Researcher: The target is a histidine kinase from Mycobacteriales.

Target sequence: MNTTVQAVIEHTLQASGLTYSELPGSHGGLPGLVVELPGERKLKTNTILTIGEHSVRVEAFVCRKPDENHEGVYRFLLRRNRRLYGVAYTLDNVGDIYLVGRMSLASVDADEIDRVLGQVLEAVDSDFNTLLELGFRSSIQKEWEWRVSRGESLKNLQAFAHLRPTTMQSAQRDEEESGNTIDEGDE

Starting binder: SKVEELEELIKKGFEREAEFFIKRYKKYKESRPGMSEDEVFYEFLVHHGNEPIYSEEFKKAVEKLL

Structure prediction before any mutation:
């Protein structure tokens, strides 16, 4: 059963032209695959497929724990979950944001694999900049200031131009978050 | 330990990247106490090893620790 399920998954990945590898070692004694999902905004999302006795678990890291606006971020995630197929946004034990889901072994075929992986890719690539703006606003503003001060490119920040700190407030009122840098994506 | 190996990368000019990686890895590992260090390090690298702060040179150096 598990060997047959793995063969179906691998055939589907090959037919879709997706890069994948076998997960070395056993995570709980279960076979696993690491699938690379290329996007435009989040350029690379690795997705682990773990083949269990009753289901295939899907797990993809989206972004680290938000620095701020946790209510706004989590409200967005919960509302987004209403429209996702086969996966949902969730937090791990340290508050990092993942997409997680399960496919029953009986449901695993080429169409279901494509549908679930397509949903992971669509969600991550569509939502990444929104998550950064909601949960990392101060870090984005700090990155603008840092790049301007060094004469570096602002191209990757243009989606957040409305957050640009043009006339920064007086020193007594406008404190930057110390030590945090913005995570602009997975590259 | 993997942390000690990662700390050697600070001496090799990867200070910002290695400090960020180590901080994240320690939290990740602590939250998964039932996994061996080799398993948790690999899983962490799969999910978190491609964040944009990491240069290609740093990624290669970390892969040598697998």
């Amino acid at each position: 059963m598990n060997t047959t399920v793995q063969a179906v998954i691998e055939h589907t990945l090959q037919a879709s032209g997706l890069t994948y590898s076998e997960l070395p070692g056993s995570h709980g004694g279960l076979p696993g695959l690491v699938v690379e999902l290329p996007g435009e905004r989040k350029l690379k999302t690795n997705t682990i497929l773990t083949i269990g006795e009753h289901s295939v678990r899907v797990e993809a890291f989206v972004c680290r724990k938000p620095d701020e606006n946790h209510e706004g971020v989590y409200r967005f995630l919960l509302r987004r979950n209403r429209r996702l197929y086969g996966v949902a946004y969730t937090l791990d034990n340290v508050g990092d944001i993942y997409l997680v889901g399960r496919m029953s072994l009986a449901s695993v075929d080429a169409d279901e694999i494509d549908r679930v992986l397509g949903q992971v890719l669509e969600a991550v690539d569509s939502d990444f900049n929104t998550l950064l703006e909601l949960g990392f606003r101060s870090s984005i503003q700090k990155e603008w200031e840092w790049r301007v001060s060094r004469g570096e490119s602002l191209k990757n920040l243009q989606a957040f131009a409305h957050l640009r700190p043009t006339t920064m407030q007086s020193a007594q009122r406008d404190e930057e978050e110390s030590g945090n840098t913005i995570d602009e994506g997975d590259e | 330990s993997k942390v000690e190996e990662l700390e050697e990368l600070i001496k090799k000019g990867f200070e910002r990247e290695a400090e960020f990686f180590i901080k994240r890895y320690k939290k990740y590992k602590e939250s998964r106490p039932g996994m061996s260090e080799d398993e948790v390090f690999y899983e962490f690298l799969v999910h978190h090893g491609n964040e944009p702060i990491y240069s290609e040179e740093f990624k290669k150096a970390v892969e040598k620790l697998l």

Modeller: Every structure and binding outcome here is computed, not measured.

Researcher: In the first trial, could p.Arg32Lys with p.Glu51Lys weaken the binder's interaction with the target?

Modeller: Yes, it likely weakens it greatly. Binder loop residue Arg32 forms a salt bridge with target Asp92, while Glu51 has no stable partner. The variant cannot be placed reliably, so its contacts are unknown.

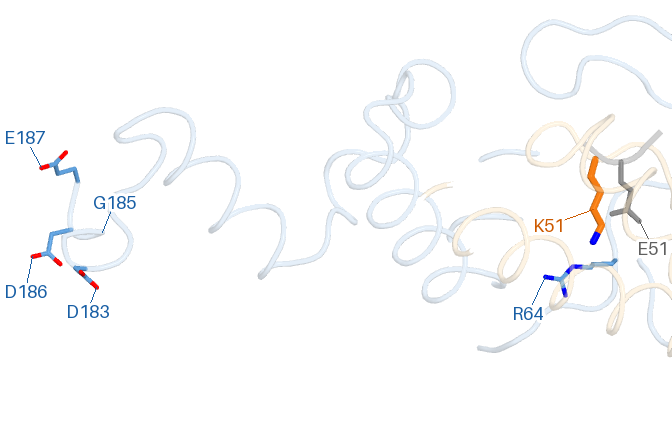
Mutation p.Glu51Lys near target Arg64 and Asp186, with the old side chain gray, the new one orange and target residues blue. Only one of the repeated predictions is pictured each time, with dashes for its possible hydrogen bonds; the text follows the consensus of the predictions, so the two can differ.

Researcher: How does p.Glu43Ser, p.Val46Leu and p.Asn50His stack up against the starting design?

Modeller: Far behind in predicted binding, with no dependable pose. In the binder's third helix, Glu43 originally rests against target His27, and Val46 fits against target Val34, Asn46 and Ile48. Leucine might crowd that spot, but its effect isn't isolated.

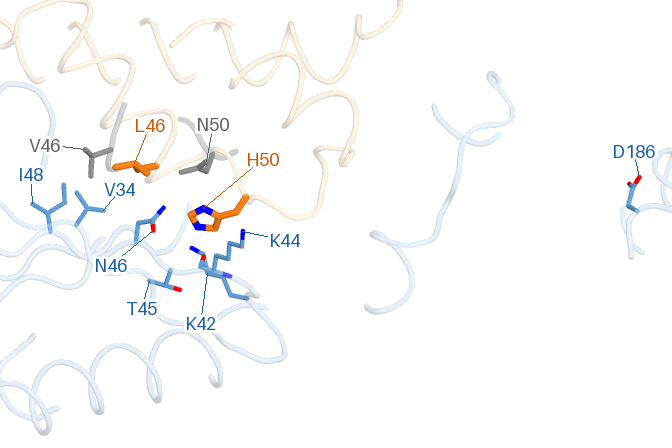
Mutations p.Val46Leu and p.Asn50His near target Val34, Lys44, Asn46 and Ile48.

Researcher: How do p.Glu39Pro, p.His48Tyr and p.Glu51Lys change affinity?

Modeller: They probably lower it sharply, leaving the pose uncertain. Binder His48 normally lies against target Phe61 and hydrogen-bonds to target Tyr98. Tyrosine may be too long there, and proline could distort the third helix.

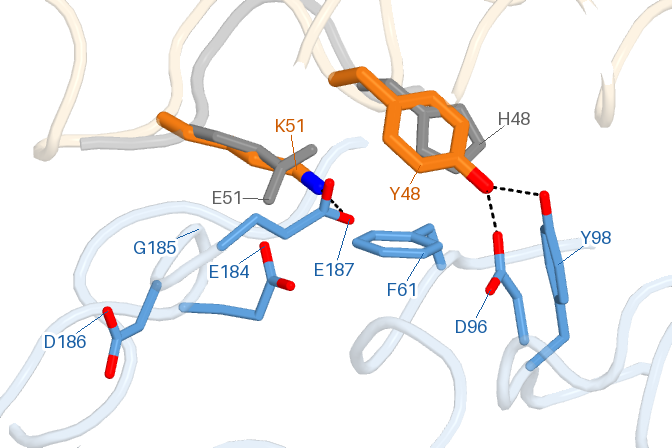
Mutations p.His48Tyr and p.Glu51Lys near target Phe61, Asp96 and Tyr98.

Researcher: Evaluate p.Arg16Met, p.Arg24Val and p.Lys27Glu, in the second helix.

Modeller: Predicted affinity falls steeply, and no clear binding position emerges. Binder Arg24 pairs with target Asp96 and Lys27 touches target Val94, while Arg16 has no consistent contact. Valine cannot make that salt bridge, which may matter.

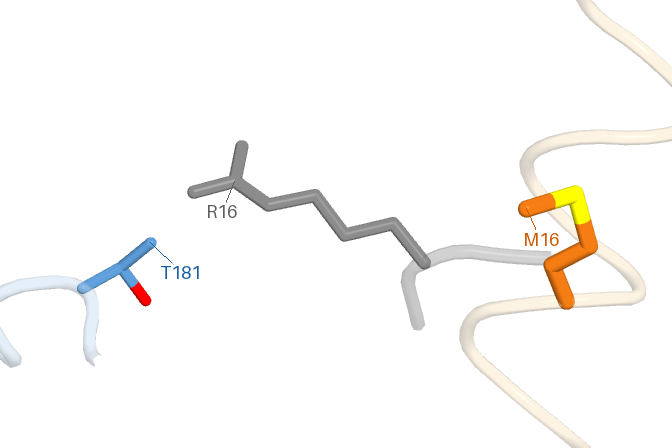
Mutation p.Arg16Met near target Thr181, with the variant laid onto the earlier pose.

Researcher: Could p.His48Tyr with p.Asn50His weaken the interaction?

Modeller: Yes, likely by a lot, and the pose is again unresolved. Binder Asn50 only grazes target Lys44 and Asn46, so disturbing His48's bond to target Tyr98 seems the likelier cause. The starting design remains the best.

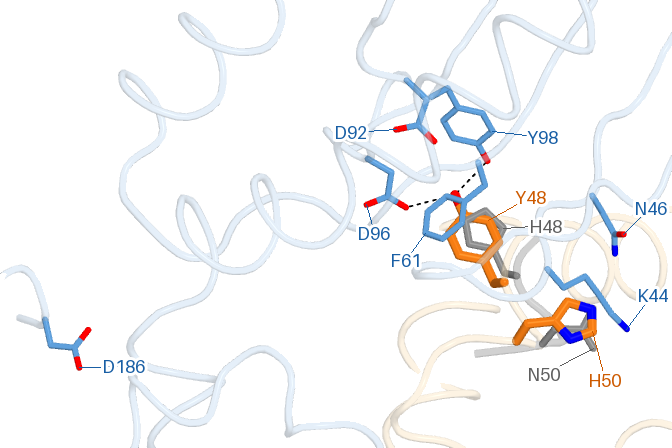
Mutations p.His48Tyr and p.Asn50His near target Lys44, Asn46, Phe61 and Tyr98.

Researcher: How does p.Asp38Glu, p.Glu43Val and p.Lys59Gln compare?

Modeller: Ahead in predicted binding, so it becomes the best design so far. Binder position 43 trades target His27 for Leu23, a nonpolar neighbour that plausibly suits valine. Position 38 stays unengaged, and Gln59 brushes target Asn156. Binder His47 gains a hydrogen bond to target Glu59, and Asn50 one to target Lys44's backbone.

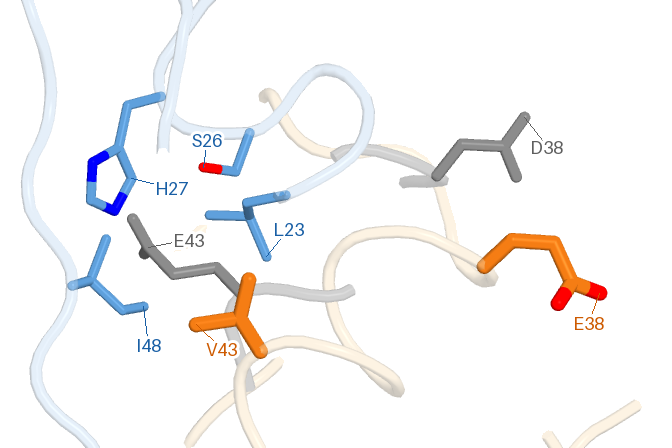
Mutations p.Glu43Val and p.Asp38Glu near target Leu23, His27 and Ile48.

Researcher: How do p.Lys12Glu and p.Glu30Ala change affinity?

Modeller: They probably raise it, and both carry forward. Neither position holds the target before or after, so direct contacts don't explain this. The binder shifts, with its Ser31 backbone bonding to target Asn93 and its Arg16 leaving target Glu143 and Trp146.

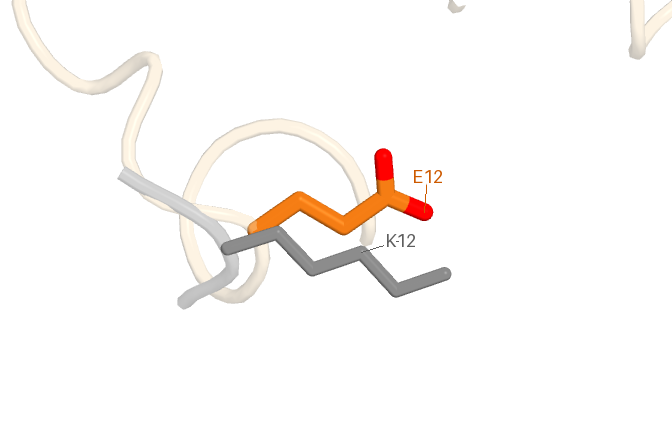
Mutation p.Lys12Glu, with the old binder laid onto the new pose and no target residue close enough to draw.

Researcher: Evaluate p.Val3Ile, p.Lys27Glu, p.Lys29Leu and p.Glu63Ser.

Modeller: Predicted affinity increases, and all four are kept. Position 27 still just skims target Val94 and the others make no lasting contact, so the effect looks indirect. Binder Tyr28 gains a hydrogen bond to target Tyr98. Mutation p.Lys27Glu also featured in the fourth trial, showing how poorly a group's result describes each member.

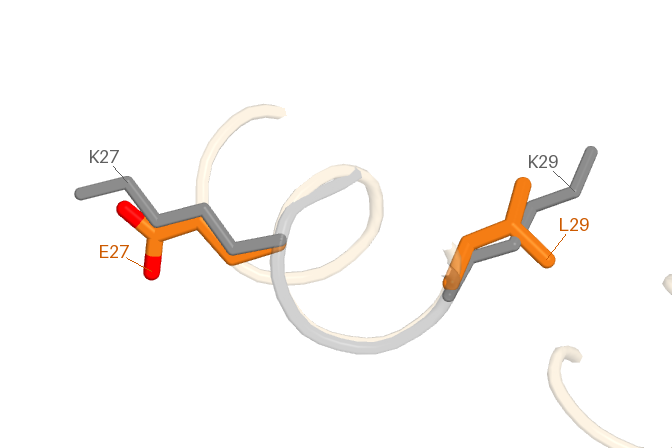
Mutations p.Lys27Glu and p.Lys29Leu, with no target residue close enough to draw.

Researcher: Could p.Arg24Ile, p.Arg32Met, p.Glu38Asp and p.Glu51Phe weaken the interaction?

Modeller: Yes, it likely weakens it markedly. The binder loses its salt bridges to target Asp96 and Asp92. Position 51 leaves target Phe61 for Arg64, Leu132 and Phe136, and in the shifted pose binder Val46 lets go of target Val34 and Ile48. The new hydrophobic contacts apparently don't compensate.

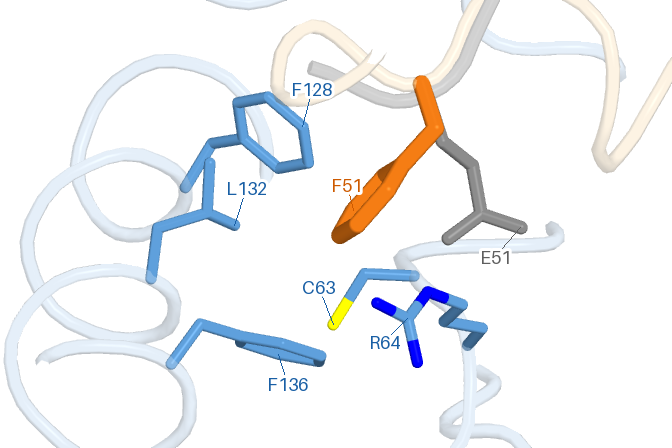
Mutation p.Glu51Phe near target Arg64, Leu132 and Phe136, with the old binder laid onto the new pose.

Researcher: How does p.Glu39Gln with p.His47Asn stack up against the best design so far?

Modeller: Well behind in modelled binding. Binder His47 nestles among target Ile48, Glu59, Ala60, Phe61 and Tyr98, whereas the smaller asparagine keeps only Phe61. Binder Glu39 hydrogen-bonds to target His27 and the Gly28 backbone, but glutamine bonds to target Pro24's backbone instead as the pose shifts. Either loss could matter.

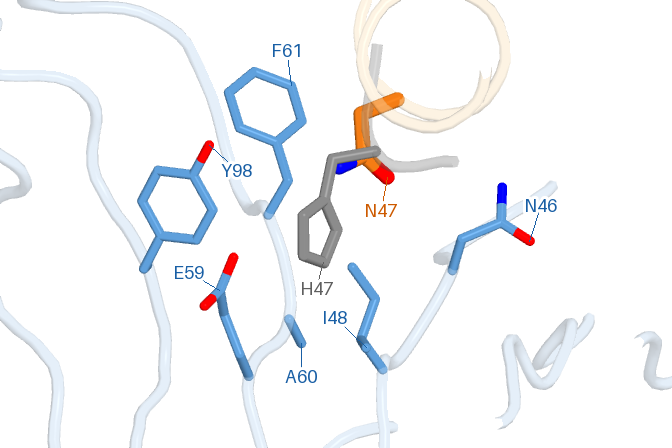
Mutation p.His47Asn near target Ile48, Glu59, Phe61 and Tyr98.

Researcher: How do p.Tyr42Gly, p.Val43Arg, p.His47Val and p.Asn50Asp change affinity?

Modeller: They probably lower it greatly. Glycine gives up most of binder Tyr42's contact with target Pro24 and Gly25, and Arg43 moves from target Ile48 to Leu23. Val47 retains target Ile48 and Phe61 but loses Glu59 and Tyr98. Asp50 bonds to target Asn46, which seems too little to offset the missing rings.

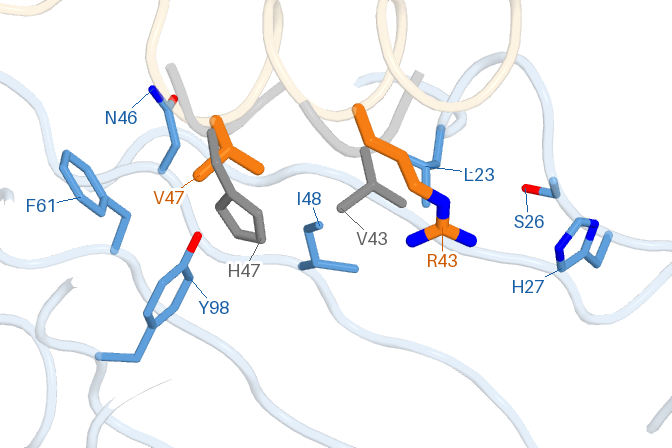
Mutations p.His47Val and p.Val43Arg near target Leu23, Ile48, Phe61 and Tyr98.

Researcher: Evaluate p.Arg24Gln with p.His48Lys.

Modeller: Computed affinity drops heavily. Neutral Gln24 loses target Asp96, and Lys48 takes over that salt bridge while staying against target Phe61. However, the hydrogen bonds from binder positions 48 and 28 to target Tyr98 both vanish, suggesting that pairing the charge isn't enough.

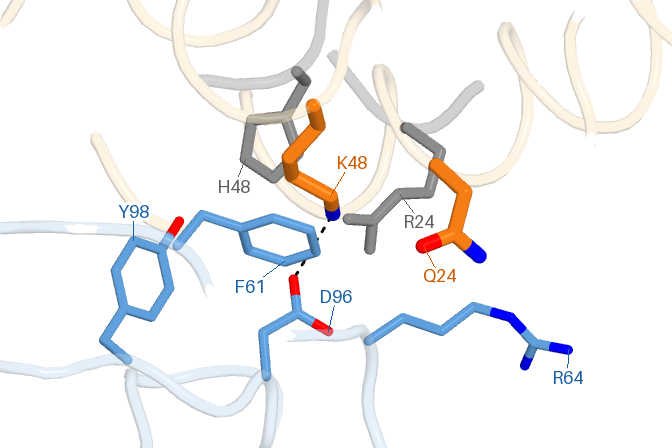
Mutations p.His48Lys and p.Arg24Gln near target Phe61, Arg64, Asp96 and Tyr98.

Researcher: Could p.Tyr42Val, p.His47Tyr, p.Asn50Trp and p.Pro52Leu weaken the interaction?

Modeller: Yes, likely severely, and no trustworthy pose remains. Beforehand, binder Tyr42 covers target Pro24, His47 bonds to target Glu59, and Pro52 meets target Phe128. Larger rings at 47 and 50 may not fit, though that is a guess.

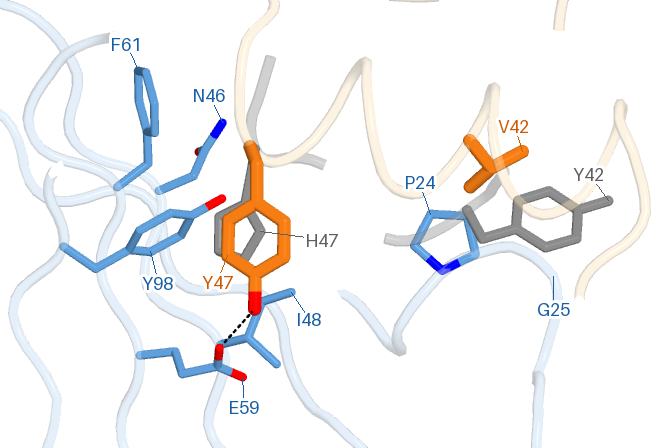
Mutations p.His47Tyr and p.Tyr42Val near target Pro24, Glu59, Phe61 and Tyr98.

Researcher: How does p.Arg32Ser with p.Glu51Asp compare with the best design so far?

Modeller: Ahead in predicted binding, and both mutations stay. Ser32 gives up the salt bridge to target Asp92, while Asp51 keeps its contact with target Phe61. Binder Tyr28 now bonds to target Asp92 and lies against Val94. Perhaps the small serine makes room for it, as lysine or methionine might not.

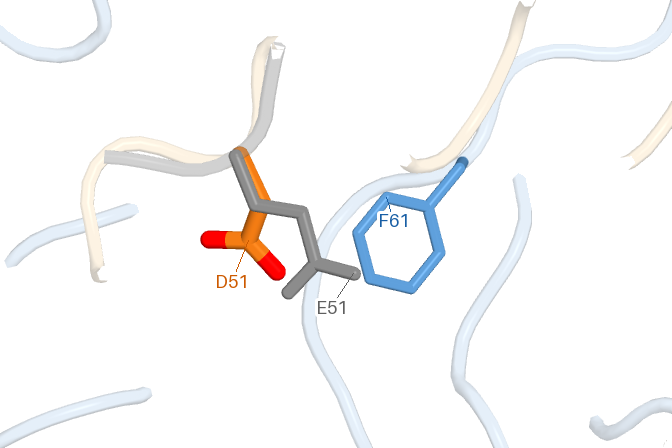
Mutation p.Glu51Asp beside target Phe61.

Researcher: How do p.Phe20Tyr, p.Glu39Trp and p.Asp51Leu change affinity?

Modeller: They probably lower it substantially. Trp39 leans on target Leu23 and His27 but lacks glutamate's hydrogen bonds to that loop, a plausible cost. Tyr20 reaches target Asp186 and Leu51 retains target Phe61, yet the binder shifts and its Pro52 leaves target Lys42 and Phe128.

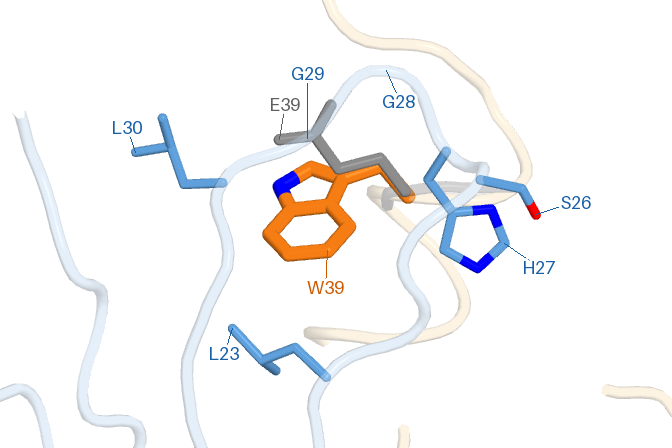
Mutation p.Glu39Trp near target Leu23, Ser26, His27 and Gly28.

Researcher: Evaluate p.Phe20Glu, p.Val40Ala, p.Val43Leu and p.His47Phe.

Modeller: Predicted affinity decreases strongly. Phe47 keeps most of histidine's neighbours but cannot hydrogen-bond to target Glu59, hinting that a ring alone is insufficient. Leu43 only brushes target His27, and positions 20 and 40 make no firm contact. The shifted binder also loses its links from Arg24 to target Asp96 and from Tyr28 to target Asp92.

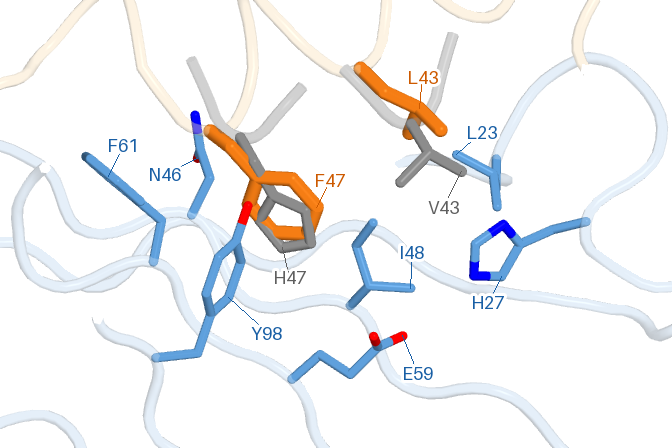
Mutations p.His47Phe and p.Val43Leu near target His27, Ile48, Glu59 and Phe61.

Researcher: Could p.Arg24Asp, p.Tyr42Phe, p.Val43Lys and p.Val46Thr weaken the interaction?

Modeller: Yes, it likely weakens it considerably. Asp24 cannot pair with the equally negative target Asp96. Lys43 finds target Glu59 but sits near positive target Arg57, which may cancel the benefit. Phe42 adds target Leu23 and Val34, the more polar Thr46 loses Val34, and binder Tyr28 slips off target Asp92 and Val94.

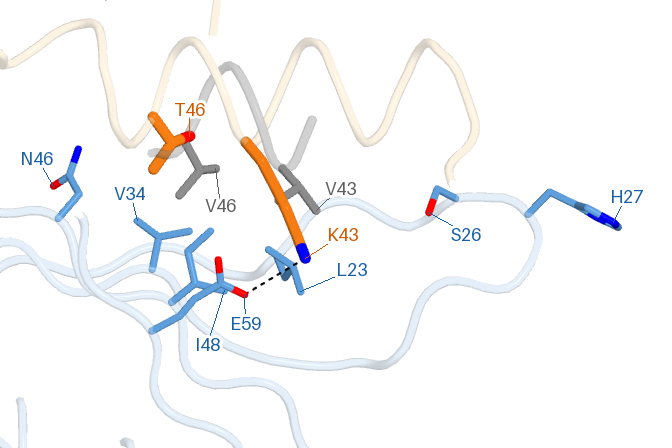
Mutations p.Val46Thr and p.Val43Lys near target His27, Val34, Ile48 and Glu59.

Researcher: How does p.Tyr28Leu with p.Met35Gln stack up?

Modeller: Behind in predicted binding, though less drastically than the other setbacks. Binder Tyr28 hydrogen-bonds to target Asp92, Asp96 and Tyr98, whereas leucine has no hydroxyl and merely grazes target Asp92 and Val94. Met35 had only a faint contact with target His27, so losing the tyrosine probably matters more.

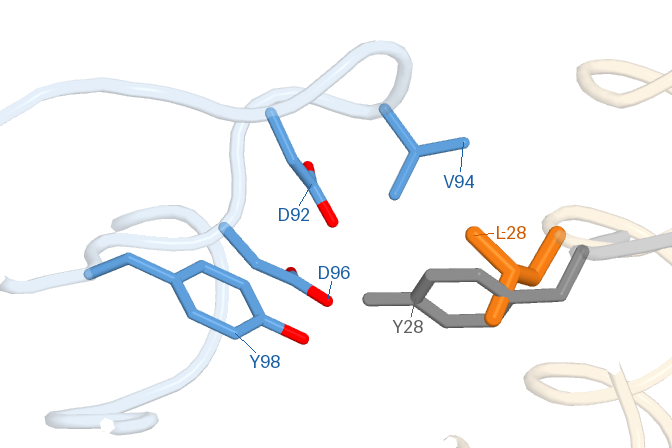
Mutation p.Tyr28Leu near target Asp92, Val94, Asp96 and Tyr98.

Researcher: Which design is best overall?

Modeller: The one from the fourteenth trial, which also carries the mutations from the sixth, seventh and eighth. Its interface is confidently modelled, and its predicted binding is far better than the starting design's.

Final binder: SKIEELEELIKEGFEREAEFFIKRYKEYLASSPGMSEEEVFYVFLVHHGNDPIYSEEFQKAVSKLL

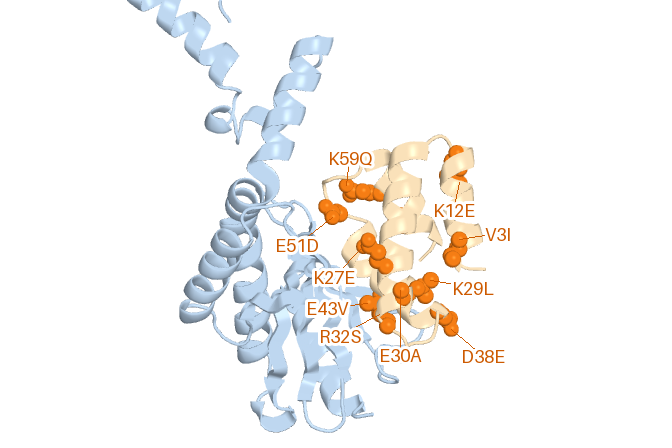
The final complex, with the target pale blue, the binder pale orange and side chains that differ from the start as orange spheres.

Researcher: What does this target want from a binder?

Modeller: The predictions favor a third helix with compact, nonpolar Val46 against target Val34, Asn46 and Ile48, and histidines at 47 and 48 that both touch target Phe61 and hydrogen-bond to target Glu59 and Tyr98, respectively. Binder Glu39 bonds to the target's His27 loop, flanked by aromatic Tyr42 and small Val43.

On the second helix, they favor positive Arg24 facing target Asp96, Tyr28 bonding to target Asp92, Asp96 and Tyr98, and the Ser31 backbone meeting target Asn93. The loops do best with small Ser32, acidic Asp51 and Pro52 against target Phe128.

The predictions argue against replacing Arg24, Tyr28, Glu39, Tyr42, Val46 or either histidine, and against positive or bulky hydrophobic residues at 43 and 51. Every trial combined mutations, so these single-position preferences remain inferences.